A tyrosine with a lysine beside it sits on a helical face of ribonuclease H from Campylobacterota, offering an aromatic ring amid many charged and polar side chains. That face is the target of a 64-residue minibinder, which meets it with two helices.

Target sequence: MKNLTIYCDGACSGNPGRAGSGLALFYDEAKEPILIYGKYLESGTNNIAELNALLRALQIAYKNLDEYQNITIKTDSKYSLDSITKWAYNWERNGWKKKGGEIKNLELIKKSFNLYRHLKDRVSIEYVKGHAGVDGNELADEMARFAIRDRVVGWSRYNN

Starting binder: MLTAEQLFDENFDHFLERWFELQEARRRRGGRRSRRLDEAERELEREMKAFFAEVRALEAEEAQ

A model of the two together, with the target as the first chain:
């Protein structure tokens, strides 16, 4: 049985401000994690960066379904976690509307939710406490900050 | 030449858009089963798996 653990994190300097996203991939038998960063936005929000990171984690999980029996995505964003795993079910049932106005970040949430629904029997999304010494979460955070520092728009593998 | 990451990123959204279109078509039918939509979904899944195998092969080549 092979496991894949994916840490994803977003960062934003201000709100709104410069934003970026990062991931750390822990393949069961690999000695080192694979580090990915990108999705730089000149004017984004922390929630957008977190959703971008989560969506990328779901895409990577889907790519690996045939090789890895258990895939876990870890995020320190309760907003992203709850949006995709709890709130989106009701929003979809109600035609993607809510009381009191529009659902923020709707396009990203719809895309992520539809992918998550396809994956949910194989992939779990779990909360991890941010800044609590969880090495994978700290690596993902560093990658998100590097995406901002280096203004990396596309997704790229970090080699260093 | 595209890296494996670029190849994946440029093509995965195309597959996701096709997936969204299938789900919208199912919703317009009120959730009723459709052989045509079921077959289209299975074909899309086969295409996605073949594409991901290409990406993984390129990743392996880049690692050498």
């Amino acid at each position: 049985m092979k496991n894949l653990t994916i840490y994803c994190d977003g960062a934003c300097s201000g709100n709104p401000g410069r934003a970026g996203s990062g991931l750390a991939l822990f393949y069961d038998e690999a000695k080192e994690p694979i580090l990915i960063y990108g999705k730089y936005l000149e004017s984004g929000t922390n929630n957008i960066a977190e959703l971008n990171a989560l969506l990328r984690a779901l895409q990577i999980a889907y790519k690996n379904l045939d090789e890895y029996q258990n895939i876990t995505i870890k995020t320190d964003s309760k907003y992203s976690l709850d949006s995709i795993t709890k709130w989106a079910y009701n929003w979809e049932r109600n035609g993607w509307k809510k009381k009191g106005g529009e659902i923020k970040n709707l396009e990203l949430i719809k895309k992520s939710f539809n992918l998550y629904r396809h994956l949910k029997d194989r992939v779990s999304i779990e909360y991890v406490k941010g800044h609590a010494g969880v090495d994978g979460n700290e690596l993902a955070d560093e990658m998100a900050r590097f995406a901002i520092r280096d203004r990396v728009v596309g997704w790229s593998r970090y080699n260093n | 030449m595209l890296t494996a990451e670029q190849l994946f990123d440029e093509n995965f959204d195309h597959f996701l858009e096709r997936w969204f279109e299938l789900q919208e078509a199912r919703r317009r039918r009120g959730g009723r089963r459709s052989r045509r939509l079921d077959e289209a979904e299975r074909e899309l899944e086969r295409e996605m798996k073949a594409f991901f195998a290409e990406v993984r092969a390129l990743e392996a080549e880049e690692a050498q």

All structures and binding effects here are computed, not measured. Each step is compared with the reference, the best design so far, beginning with the starting binder.

Step 1 sets binder phenylalanine 8 to leucine and phenylalanine 12 to aspartate against the reference, and the predicted advantage goes to the reference. On the binder's first helix, Phe8 lies against target Arg56, Gln59 and Lys63, and Phe12 against target Gln59, Tyr62 and Leu115. The variant cannot be placed reliably. Shrinking one ring and swapping the other for a charge plausibly costs nonpolar contact.

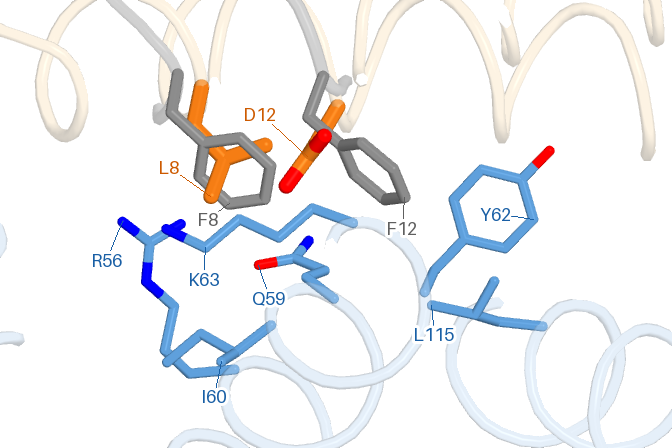
Phenylalanine 8 to leucine and phenylalanine 12 to aspartate, old side chains gray and new ones orange, with target Arg56, Gln59, Tyr62 and Lys63 in blue. Throughout, dashed lines are the polar contacts of just the one model drawn; the discussion ignores those that don't recur across predictions.

Step 2, binder glutamine 23 to methionine, is a neutral change in the prediction. Gln23 has no stable partner, whereas methionine rests on target Asn114. Meanwhile, binder Arg56 loses its hydrogen bond to the backbone of target Lys63, so gain and loss may cancel. The substitution is not kept.

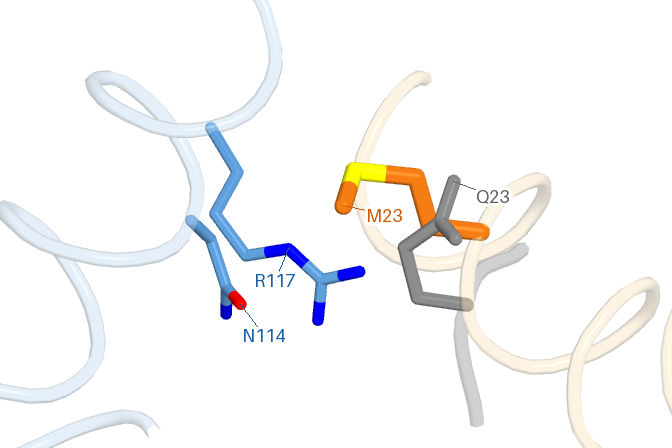
Glutamine 23 to methionine, near target Asn114 and Arg117.

After step 3, binder phenylalanine 20 to threonine and glutamate 45 to arginine, affinity is expected to be about level with the reference. Thr20 hydrogen-bonds to target Asn114, where the ring used to pack. On the second helix, Arg45 packs against and hydrogen-bonds to target His118, which glutamate only grazed. Binder Arg27 also gains a salt bridge to target Glu92. These added polar contacts bring no net benefit, and the reference stands.

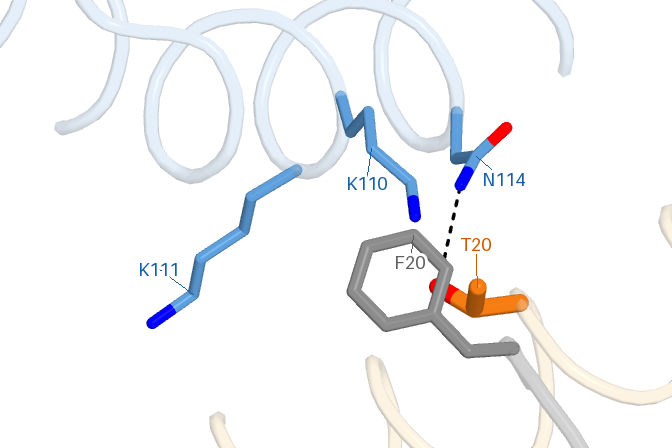
Phenylalanine 20 to threonine, near target Lys110, Lys111 and Asn114.

In step 4, binder glutamate 5 to tryptophan, computed binding favors the reference. Glu5 forms a salt bridge with target Arg56 and leans on target Trp155. The variant has no dependable bound structure, but an indole cannot replace the charge pair and may be too bulky here.

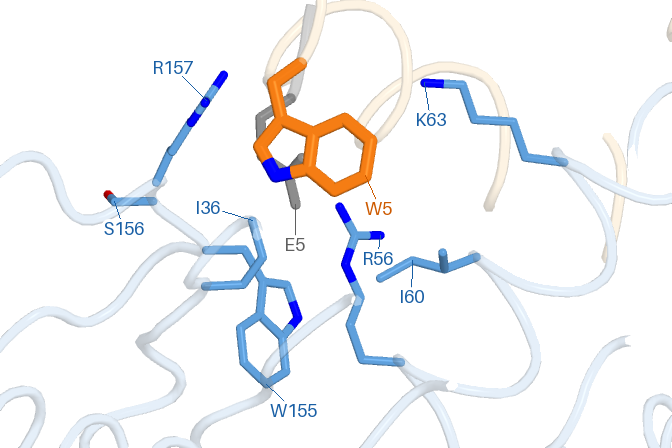
Glutamate 5 to tryptophan, with target Ile36, Arg56, Trp155 and Ser156.

Step 5 combines binder phenylalanine 12 to leucine, glutamate 45 to methionine and glutamate 59 to phenylalanine, a predicted setback. It removes the ring beside target Tyr62 and Leu115, a marginal contact with target His118, and Glu59's salt bridge to target Lys63. Where the new hydrophobic side chains would sit is uncertain, and no single one can be blamed.

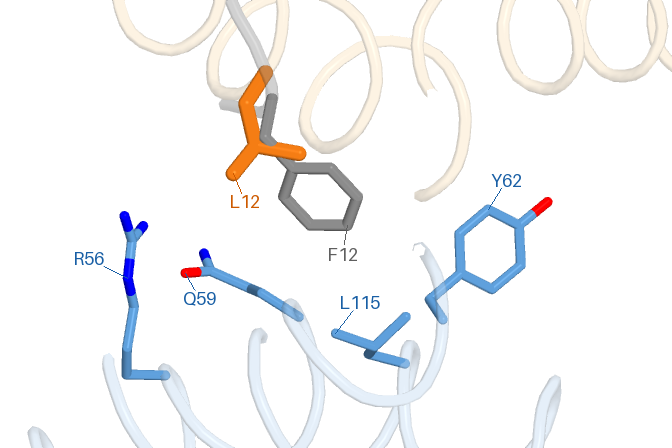
Phenylalanine 12 to leucine, overlaid on the earlier design's pose, with target Gln59, Tyr62 and Leu115.

With step 6, binder phenylalanine 52 to tyrosine and arginine 56 to lysine, the design is expected to lose affinity. In the reference, Phe52 covers target Tyr62 and Lys63, while binder Arg56 hydrogen-bonds to that lysine's backbone. Both substitutions are conservative, yet no convincing complex emerges. The added hydroxyl may be awkward to bury, or the shorter lysine may miss the backbone.

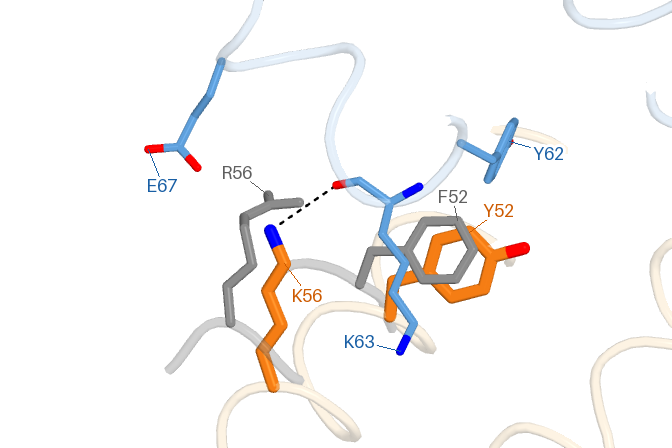
Phenylalanine 52 to tyrosine and arginine 56 to lysine, beside target Tyr62 and Lys63.

Step 7 weighs binder leucine 16 to glycine and phenylalanine 20 to serine against the reference, which keeps the modelled advantage. Leu16 brushes target Lys111 and Leu115, and Phe20 rests on target Asn114. The variant's placement is unresolved. Both replacements remove surface, and glycine in mid-helix could also loosen the binder's fold.

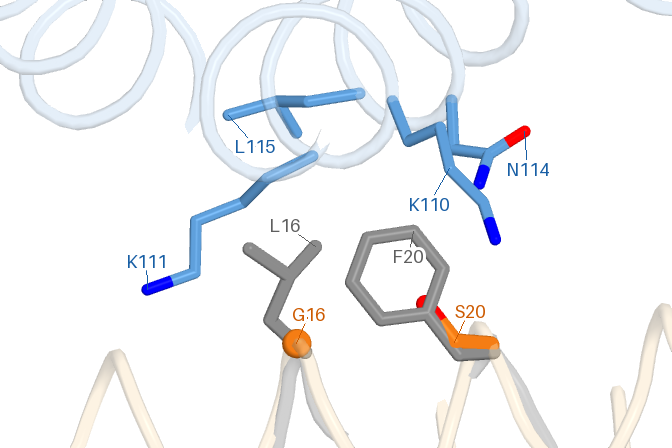
Leucine 16 to glycine and phenylalanine 20 to serine, overlaid on the earlier pose, with target Lys111, Asn114 and Leu115.

Step 8, binder phenylalanine 8 to histidine, glutamate 45 to histidine and lysine 49 to leucine, amounts to a computed setback. Glu45 and Lys49 only skim target His118 and Asp66 respectively, whereas Phe8 is seated against target Arg56, Gln59 and Lys63. That makes the smaller, more polar ring at position 8 a suspect, though there is no trustworthy pose to check.

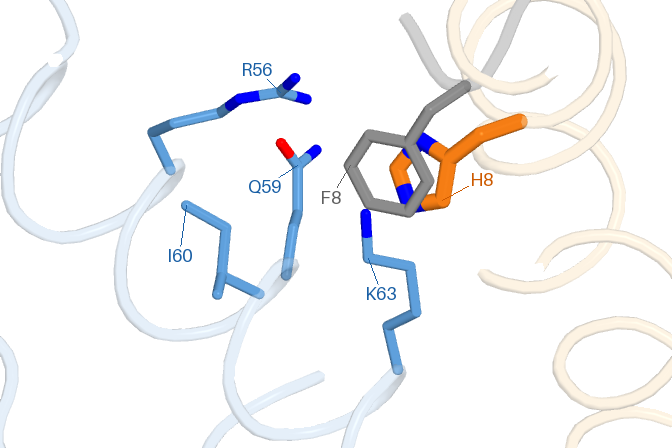
Phenylalanine 8 to histidine, among target Arg56, Gln59, Ile60 and Lys63.

After step 9, binder phenylalanine 20 to glutamine and valine 55 to glutamine, predicted affinity falls below the reference. Flexible amides replace nonpolar groups that lay against target Asn114 and Lys63 respectively, and the binding geometry becomes uncertain. Val55 may suit the lysine's hydrocarbon stem better than glutamine does. The starting binder remains the reference.

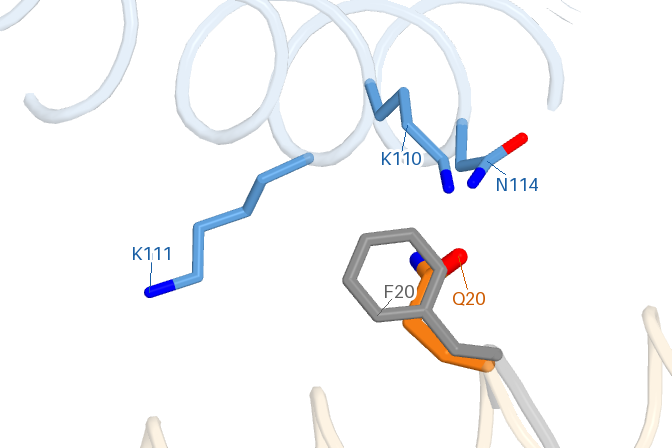
Phenylalanine 20 to glutamine, overlaid on the earlier pose, with target Lys110, Lys111 and Asn114.

Step 10 compares binder phenylalanine 20 to threonine alone with the reference, and the variant has a large predicted advantage. Thr20 only lightly touches target Lys110, Lys111 and Asn114, and the gains appear farther along the helix. Binder Glu5 now reaches target Ile36 and Ser156, and binder Phe8 reaches target Ile60, although binder Asp13 loses its salt bridge to target Lys111.

Removing the bulky ring may let the helix settle more closely. Serine and glutamine might have done likewise, but each came with another substitution. Step 3 differs from this variant only by Arg45, which therefore appears to have cancelled the benefit. Thr20 is carried forward.

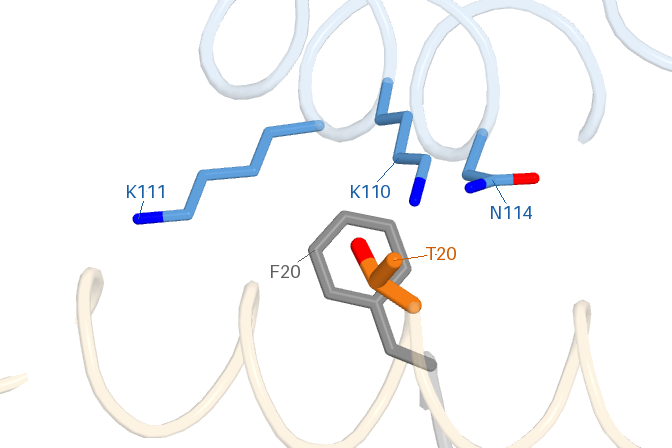
Phenylalanine 20 to threonine, facing target Lys110, Lys111 and Asn114.

Step 11, binder tryptophan 19 to leucine and phenylalanine 52 to lysine, is a large predicted setback. Leu19 still touches target Asn114 but lacks tryptophan's hydrogen bond to that residue's backbone and its contact with target His118. Lys52 stays against target Tyr62 and Lys63, and both it and binder Arg56 form salt bridges to target Asp66. Binder Thr20 gains a hydrogen bond to target Asn114, but binder Glu5 leaves target Ile36, Trp155 and Ser156. The new polar bonds apparently cannot repay the lost packing.

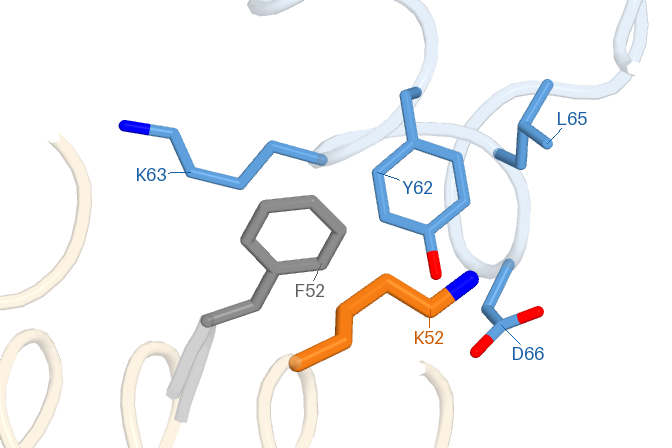
Phenylalanine 52 to lysine, with target Tyr62, Lys63 and Asp66.

After step 12, binder glutamine 23 to methionine, now alongside Thr20, expected affinity drops sharply. In this reference Gln23 rests on target Asn114, while methionine finds no lasting contact. Binder Glu5 and Phe8 lose target Ile36 and Ile60 respectively, and binder Glu45 loses a hydrogen bond to target His118. A substitution that was neutral earlier seems to disturb the new seating.

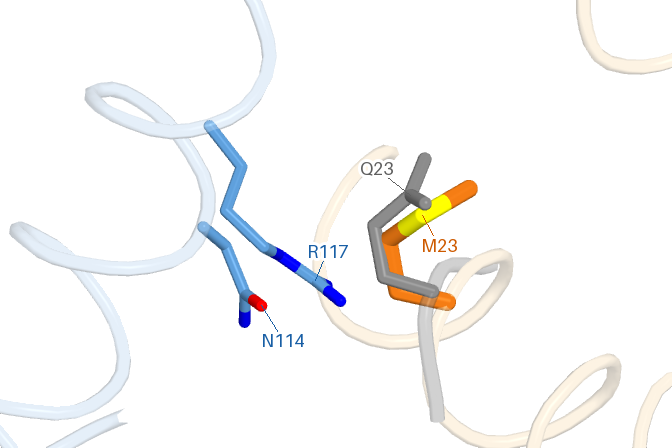
Glutamine 23 to methionine, beside target Asn114 and Arg117.

Step 13 puts binder tryptophan 19 to arginine and lysine 49 to asparagine against the reference, and the prediction strongly favors the reference. The indole on target Asn114 and His118 is removed, as is the lysine that grazes target Asp66, and no reliable complex results. Arginine may be poorly suited to a partly nonpolar patch surrounded by basic residues, although its effect is not isolated.

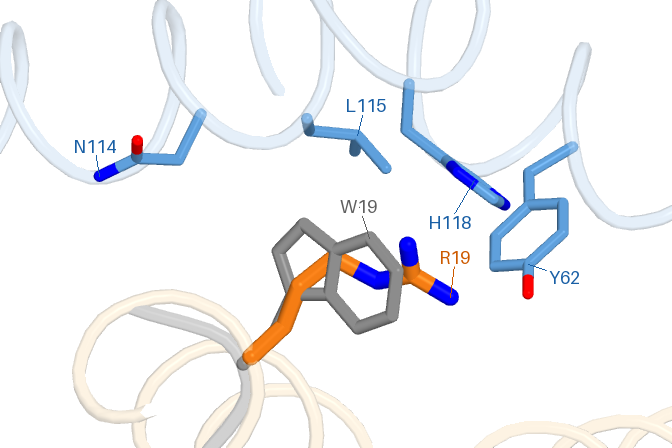
Tryptophan 19 to arginine, overlaid on the earlier pose, with target Tyr62, Asn114, Leu115 and His118.

Step 14, binder aspartate 13 to glutamate and tryptophan 19 to isoleucine, is a predicted improvement. Glutamate, longer by a methylene, recovers the salt bridge to target Lys111. Ile19 gives up the backbone hydrogen bond to target Asn114 and nestles against target Tyr62, Leu115 and His118, a sensible setting for a compact hydrophobe. Binder Thr20 now packs against target Asn114, and binder Gln23 and Glu45 hydrogen-bond to target His118 and Tyr62 respectively. Either substitution could be responsible, and both enter the reference.

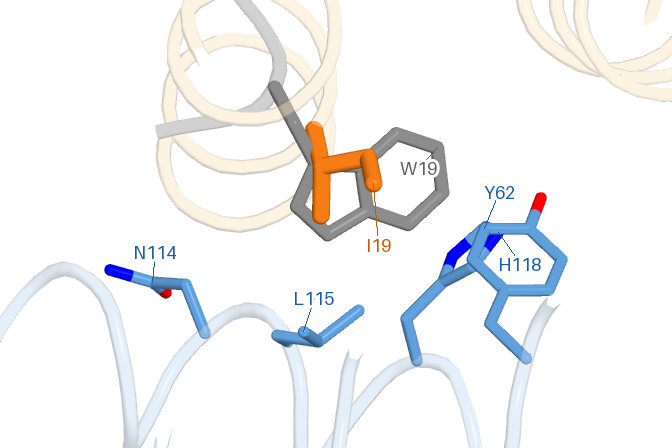
Tryptophan 19 to isoleucine, among target Tyr62, Asn114, Leu115 and His118.

With step 15, binder methionine 48 to leucine and arginine 56 to glutamine, the design is expected to gain affinity. Leu48 keeps the contact with target Tyr62 using a less flexible side chain. Gln56 preserves the hydrogen bond to the backbone of target Lys63 and adds packing against that residue. Dropping a positive charge beside a lysine may also help. The pair is carried forward.

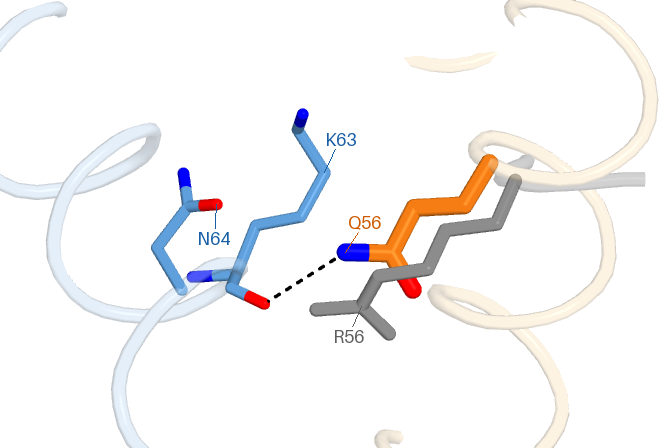
Binder arginine 56 to glutamine, next to target Lys63 and Asn64.

Step 16 matches binder histidine 14 to proline, glutamine 23 to methionine and lysine 49 to arginine against the reference, with the computed advantage going to the variant. Arg49 turns a glancing contact with target Asp66 into a salt bridge. Met23 loses glutamine's hydrogen bond to target His118 but retains the packing on target Asn114, Arg117 and His118, a seat it lacked in step 12. Position 14 has no steady target contact before or after, so contacts cannot explain any effect of proline, which usually strains a helix. The salt bridge is a plausible contributor, but credit cannot be divided. All three are kept.

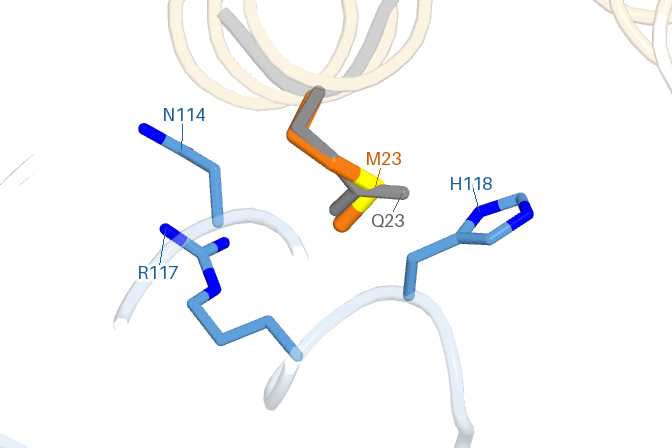
Glutamine 23 to methionine, with target Asn114, Arg117 and His118.

Step 17, binder aspartate 9 to tryptophan and phenylalanine 12 to glycine, is a large modelled setback. Trp9 spreads over target Lys39, Arg56 and Trp155 but forfeits aspartate's hydrogen bond to the Trp155 backbone. Gly12 abandons target Gln59 and may weaken the helix. Binder Leu16 shifts from target Lys111 to Gln59, and binder Gln56 stops packing against target Lys63. Neither substitution is kept.

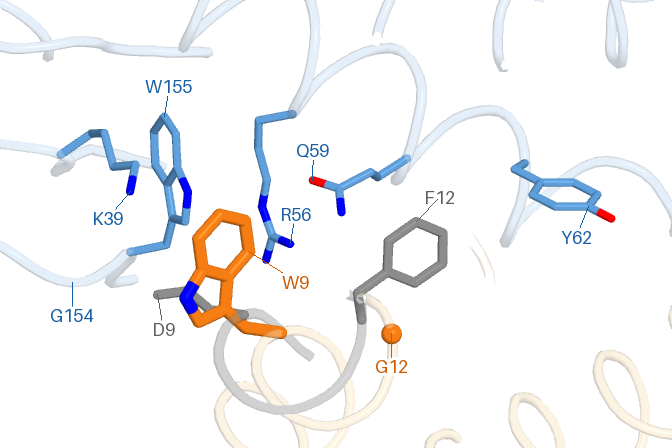
Aspartate 9 to tryptophan and phenylalanine 12 to glycine, with target Lys39, Arg56, Gln59 and Trp155.

The best design overall comes from step 16. It has a confidently modelled interface and is predicted to bind far better than the start, carrying Glu13, Pro14, Ile19, Thr20, Met23, Leu48, Arg49 and Gln56.

Final binder: MLTAEQLFDENFEPFLERITELMEARRRRGGRRSRRLDEAERELERELRAFFAEVQALEAEEAQ

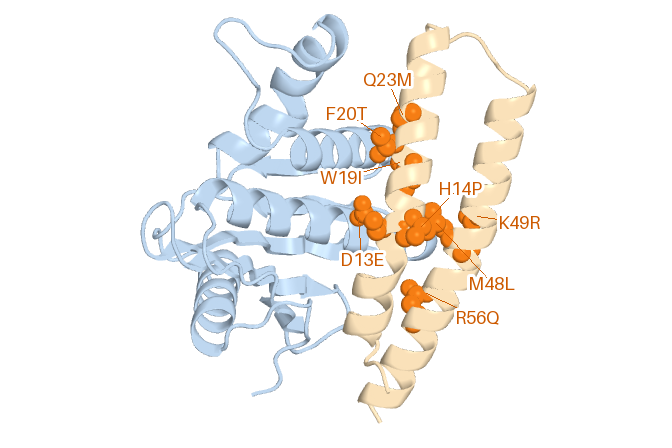
The whole final complex, target pale blue and binder pale orange, with side chains that differ from the start as orange spheres.

On this target, the predictions favor nonpolar cover for Tyr62, Leu115 and the stem of Lys63, supplied by binder Phe8, Leu16, Ile19, Leu48, Phe52 and Val55, with Phe12 alongside on target Gln59. They favor a small threonine over phenylalanine at binder position 20, and accept methionine at 23 where it can lie along target Asn114, Arg117 and His118.

Around that core, the favored design matches charges: acids at binder positions 5, 13, 41 and 59 face target Arg56, Lys111, Lys120 and Lys63, and arginines at binder positions 27 and 49 face target Glu92 and Asp66. Binder Asp9 and Gln56 supply hydrogen bonds to the target backbone.

The predictions argue against tryptophan at binder position 5 and against Arg45 alongside Thr20. Less certainly, because the substitutions came in groups, they disfavor replacing the phenylalanines at 8, 12 and 52, placing positive charge at 19 or 52, and putting glycine into the first helix. Added polar contacts look worthwhile chiefly when the packing along that helix survives.